# Mutations in a helical minibinder against a bacterial nuclease domain

The binder covered a largely hydrophobic face of the target's β-strands, bordered by loops rich in charged side chains. The target was a bacterial Phage-Barnase-EndoU-ColicinE5/D-RelE like nuclease 3 domain-containing protein, and the binder a 64-residue, three-helix design. However plausible they look, the structures and binding effects in this ranked series of variants were computed, not measured.

Target sequence: MVTDILPENILFEVEDVFGKKVRTTKSYWQKIKTDKHRELKFEFQDVIRTLQNPDEVNLSVRDKYIRLFFKNFERETLIVLVKYLNDHGFVVTVYQTTKAKRKGEKLWPK

Starting binder: SRLRRAIDDGSEAIRRAMESGDPEDVVGAHREAARRRHRLGRFTPRERRHYRPFFRFVERMNQN

Structure prediction before any mutation:
Amino acid sequence: MVTDILPENILFEVEDVFGKKVRTTKSYWQKIKTDKHRELKFEFQDVIRTLQNPDEVNLSVRDKYIRLFFKNFERETLIVLVKYLNDHGFVVTVYQTTKAKRKGEKLWPK
Amino acid sequence: SRLRRAIDDGSEAIRRAMESGDPEDVVGAHREAARRRHRLGRFTPRERRHYRPFFRFVERMNQN
């Protein structure tokens, strides 16, 4: 097995509302979707919608490189955590909730 | 093993944080899980240079 792993399994890479390229991989998305304790009811297209048209984005108070994207759907809010390095972002996790506190600096809407 | 238990503990902490109503708890749980995995399953400096750090770093943080 080669020790060099290339990111050939990119599921998506899209520009978010800040113009930064945010991506996740097929393998990571599979991990999210198969985590039965999470019971995620959304698909990766909903994550893209949240990255590109969120209702709110806050800067994390715990990690200055993390932004929290919120999008309200009919019954639940989808939360997407993105960690950034320069002009690139990676999806840290995705989950839904009916309640979410909003703490950090609001980055979106402006 | 210690690595297996650290992964299982991290996954449980993340799940509890998702139910807390405070998304910052989820950030915290992911950071702690990544710290534990880094201590136990480090990449060598050569491996870090070989992988695009952003993808591998975040992927390791999210493997619970």

Binder helix 2 and the loop before it made most of the starting contacts. Each mutant was compared with the parent sequence, meaning the best design up to that point.

## P23->L + G28->Q + F55->W

P23->L + G28->Q + F55->W gave a large predicted loss, and the binder could no longer be placed reliably. Binder P23 had nestled against target L68, F70, I79, A100 and K101, whereas G28 only grazed the target and F55 made no stable contact. Proline suits the start of a helix, so its removal from helix 2 was the likeliest cause, though it was not tested alone.

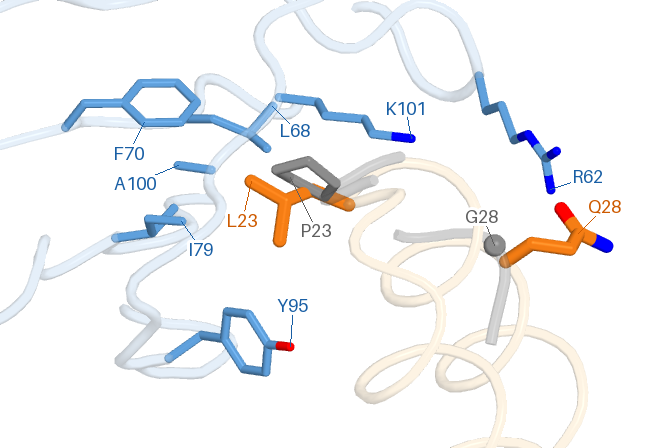
P23->L and G28->Q near target R62, L68, F70 and I79, with old side chains in gray, new ones in orange and target residues in blue. In every panel, a dashed line is a polar contact in that particular model; some don't hold up in repeat predictions, and the text doesn't count them.

## R31->A + H50->L + V58->I + N62->R

The mutant R31->A + H50->L + V58->I + N62->R scored level with the parent sequence. The pose shifted, and alanine gave up binder R31's salt bridge to target D63 and hydrogen bond to the backbone of target R62, suggesting that both were dispensable. The helix 3 positions had no lasting contact before or after.

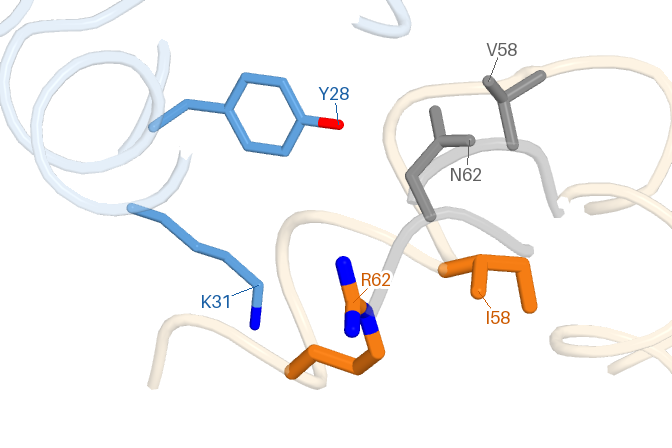
N62->R and V58->I with target Y28 and K31, the old binder overlaid on the new pose.

## F57->Y

F57->Y, in helix 3, left predicted binding about the same. The phenylalanine had brushed target K83; tyrosine rested on target F90, and binder M61 reached target Y65, without evident benefit.

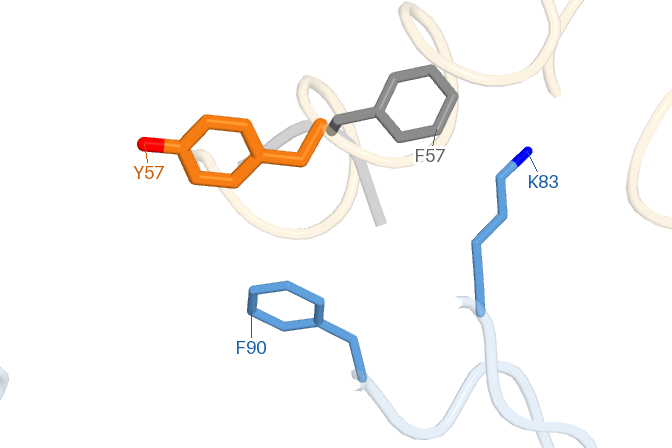
F57->Y with target K83 and F90.

## R56->E

R56->E made no appreciable predicted difference. In this pose, neither charge at this helix 3 position engaged the target steadily.

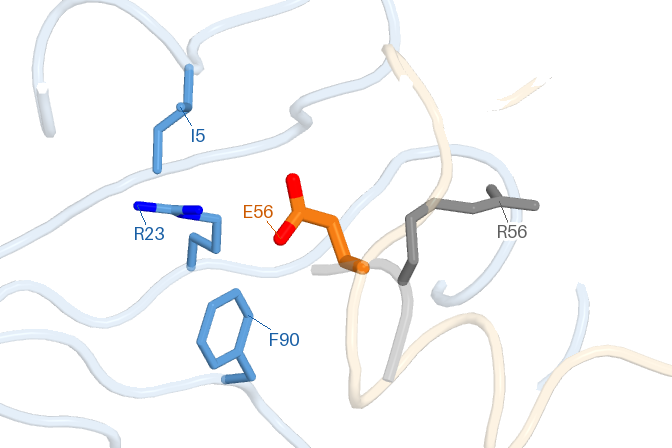
R56->E with target I5, R23 and F90.

## E24->I

E24->I was predicted to weaken binding severely, leaving no dependable pose. From helix 2, the glutamate had hydrogen-bonded to target S60 and the backbone of target V61, while its own backbone bonded to target R62. Isoleucine's side chain cannot form hydrogen bonds, so the binder probably lost an anchor on this loop.

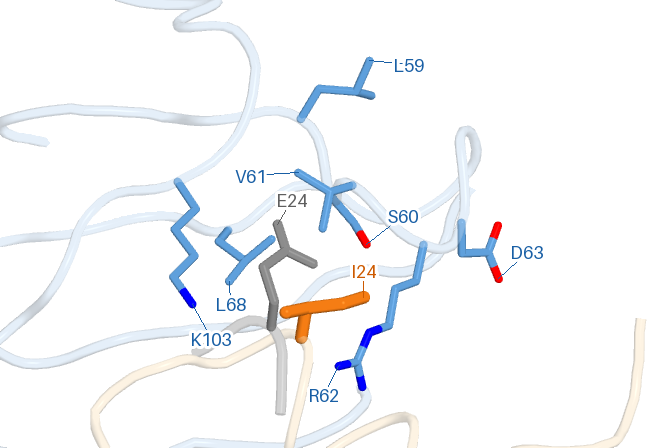
E24->I with target S60, V61, R62 and K103.

## Y51->R + R56->Y + V58->K

Together, Y51->R + R56->Y + V58->K scored on a par with the parent sequence. The binder moved, but none of these helix 3 side chains, old or new, held on to the target.

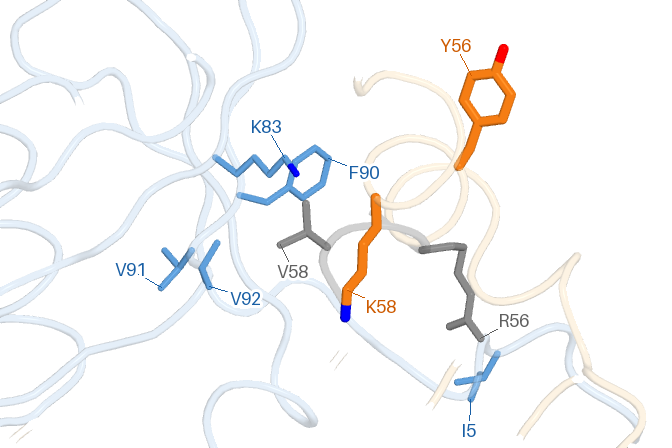
V58->K and R56->Y with target I5, K83, F90 and V92.

## R15->N + H30->L + F55->G + N62->F

R15->N + H30->L + F55->G + N62->F was predicted to be neutral. In a shifted pose, binder N15 still met target H37, and binder L30 kept target V92 but lost T93. Binder F62 found target F90, binder V27 left target L81, and position 55 stayed unengaged. These small changes may have cancelled.

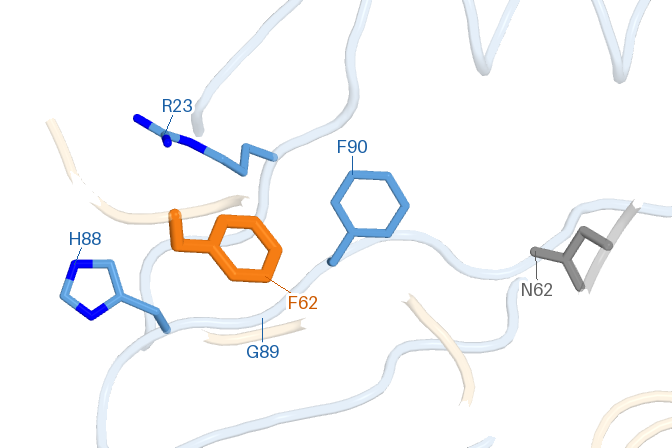
N62->F with target R23, H88, G89 and F90, the old binder overlaid on the new pose.

## V27->Y + R31->Y + F55->D + N64->Y

V27->Y + R31->Y + F55->D + N64->Y scored far below the parent sequence, and no convincing complex formed. Binder V27 had fitted against target I66 and L81, where tyrosine may have been too bulky. Binder R31's salt bridge had been given up harmlessly before, and positions 55 and 64 had lacked stable contacts, but the new residues at those sites could also have contributed.

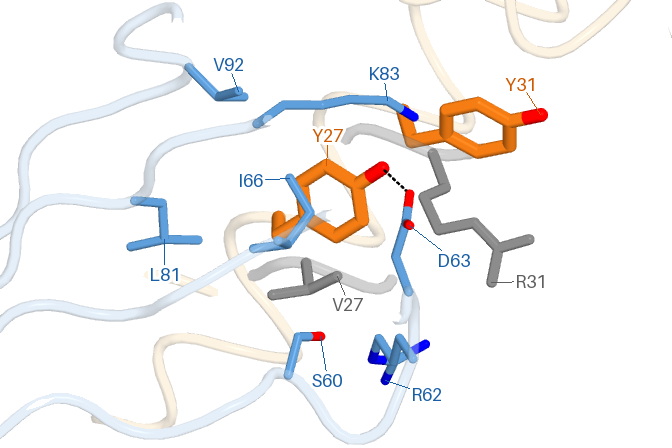
V27->Y and R31->Y with target R62, D63, I66 and L81.

## F54->T + R56->E + F57->M + R60->A

F54->T + R56->E + F57->M + R60->A brought a predicted gain and became the parent sequence. The pose shifted and helix 3 engaged a new patch. Binder E56 hydrogen-bonded to target N9, T25 and S27, whose amide and hydroxyl groups suit a carboxylate. Binder M57 lay against target Y28, and binder P53 against target S27, Y28 and K31. Target F90, formerly the partner of binder F54, now met binder E56 and A60, while binder T54 merely skimmed target K31.

Because R56->E alone had been neutral, its bonds probably depended on one or more of the accompanying mutations letting the helix resettle.

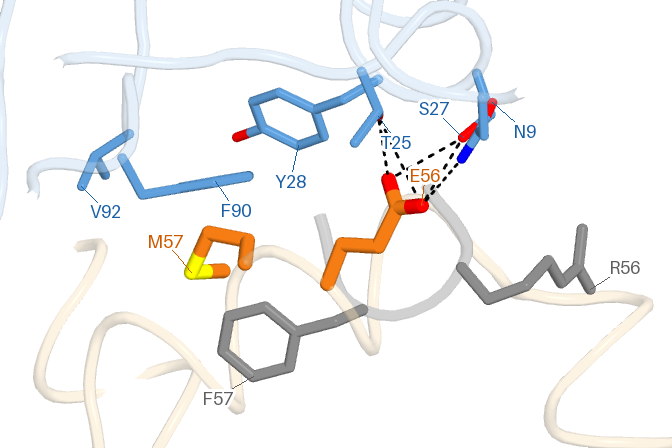
R56->E and F57->M with target N9, T25, S27, Y28 and F90, the old binder overlaid on the new pose.

## N64->Q

N64->Q scored about even with the new parent sequence. The binder's last residue let go of target Y65, while binder R52 picked up target N9.

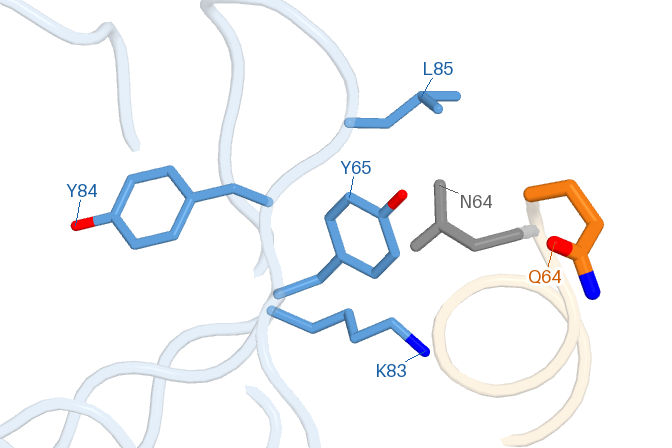
N64->Q with target Y65, K83, Y84 and L85.

## Q63->R

Predicted binding hardly changed with Q63->R. At the end of helix 3, arginine kept glutamine's contact with target L85 and came near the like charge of target R23, at no apparent net cost. Binder R52 again reached target N9.

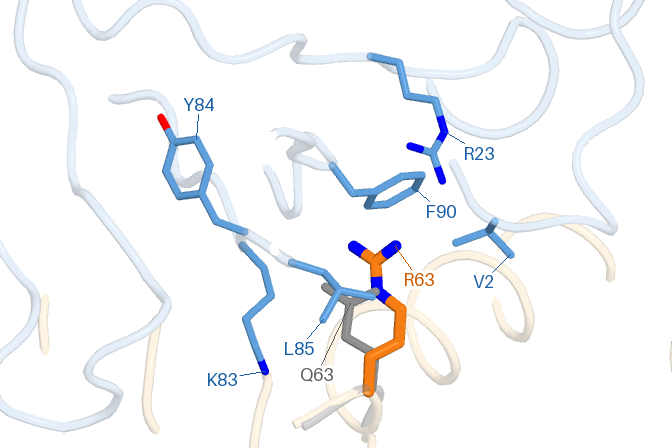
Q63->R with target R23, Y84 and L85.

## D25->Y + V26->W + R31->S

A large predicted loss followed D25->Y + V26->W + R31->S, all in helix 2. The salt bridges to target R62 and D63 both disappeared. Where valine had touched target Y95, tryptophan lay on target L81, V92 and T93. The pose shifted: helix 1 gained contacts with target H37 and R38, but binder P23 lost target F70 and A100, and binder M18 lost target T93. The large ring may have levered the helix out of place, although its effect could not be separated from that of the lost charges.

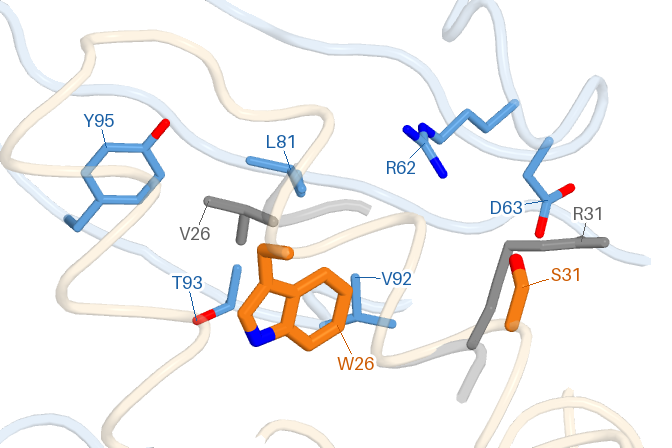
V26->W and R31->S with target D63, L81, V92, T93 and Y95.

## D22->N + R52->L + P53->A

D22->N + R52->L + P53->A was predicted to weaken binding. In the binder's loop, neutral N22 kept target K101 but lost the salt bridge to target K103. Leucine dropped binder R52's faint contacts, and alanine abandoned the proline's seat on target S27, Y28 and K31. In the altered pose, binder E56 also lost its bonds to target N9 and T25. Damage at either patch could have explained the result.

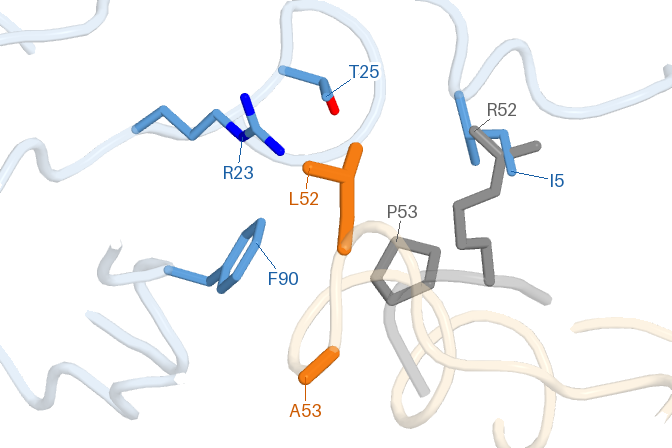
P53->A and R52->L with target I5, R23, T25 and F90, the old binder overlaid on the new pose.

## M18->K + T44->S + T54->Q

M18->K + T44->S + T54->Q scored above the parent sequence and was carried forward. In helix 1, lysine's long stem preserved methionine's packing against target T93 and Y95, and the residue added a hydrogen bond to T93. Binder Q54 settled against target K31, binder R52 met target N9, and loop position 44 remained unengaged. No single mutation could be credited.

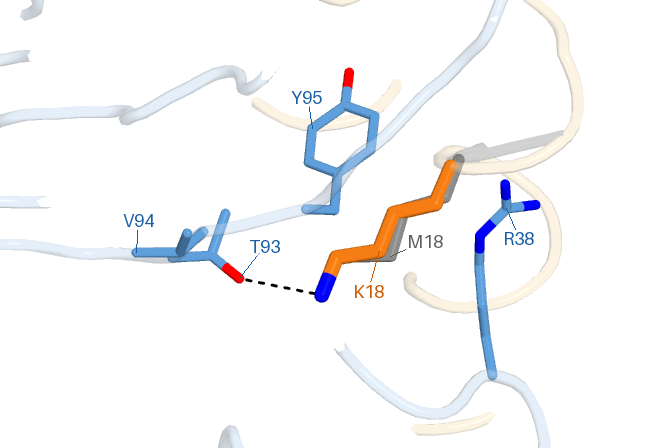
M18->K with target R38, T93, V94 and Y95.

## Q54->Y

Q54->Y was predicted to strengthen binding, and this mutant became the parent sequence. Tyrosine lost glutamine's contact with target K31 and found no steady replacement, so local contacts did not explain the gain. Farther along, binder N64 formed hydrogen bonds to target K83 and the backbone of target Y84, hinting at an indirect effect.

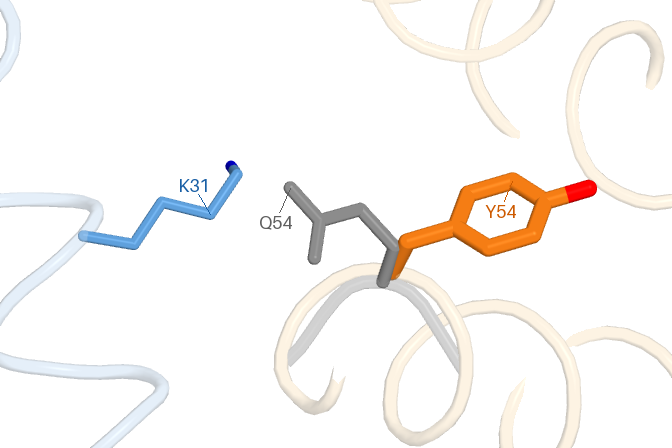
Q54->Y with target K31.

## K18->I

K18->I produced neither a predicted gain nor a loss, and lysine was retained. Isoleucine kept target Y95 but lost both the packing and the bond to target T93, and binder V26 slipped off target L81. Lysine's hydrogen bond therefore seemed inessential.

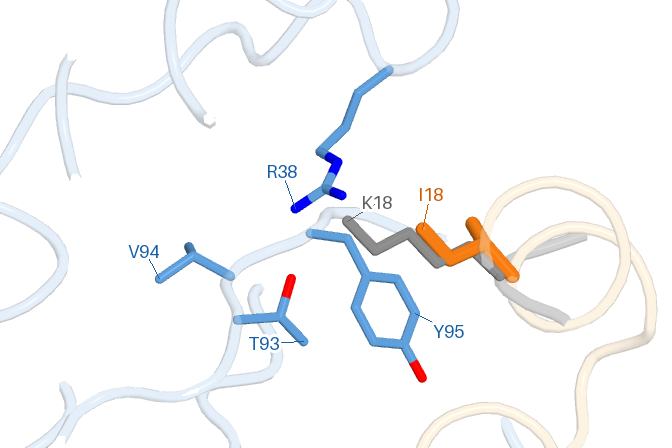
K18->I with target R38, T93, V94 and Y95.

## M18->K + T44->S + F54->Y + R56->E + F57->M + R60->A

The best design was the Q54->Y mutant, which carried these mutations relative to the start and scored far above it, with a confidently modelled interface.

Final binder: SRLRRAIDDGSEAIRRAKESGDPEDVVGAHREAARRRHRLGRFSPRERRHYRPYFEMVEAMNQN

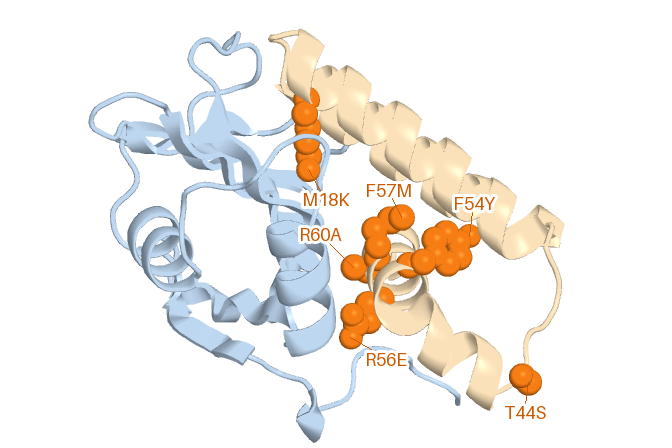
The final complex, with the target pale blue, the binder pale orange and side chains that differ from the start as orange spheres.

## What this target wants from a binder

The predictions favored an anchor at the start of binder helix 2. The clearest case was binder E24, a hydrogen-bond acceptor for the target loop at S60 and V61. Beside it, the binder's compact P23, V26 and V27 covered target I66, L68, F70, L81 and Y95, while its acidic D22 and D25 paired with target K103 and R62.

They also favored a second foothold through helix 3: glutamate at binder position 56 for target N9, T25 and S27, proline at 53 and methionine at 57 against target Y28, and a small alanine at 60 over target F90. These were supported as a set. Tyrosine at binder position 54 helped for unclear reasons, and position 18 accepted either lysine or isoleucine against target Y95.

The predictions argued against a hydrophobic replacement for binder E24. On the less certain evidence of combined mutations, they also disfavored large aromatics at binder positions 26 and 27, replacing the proline at 23 or 53, and removing the charges at 22 and 25.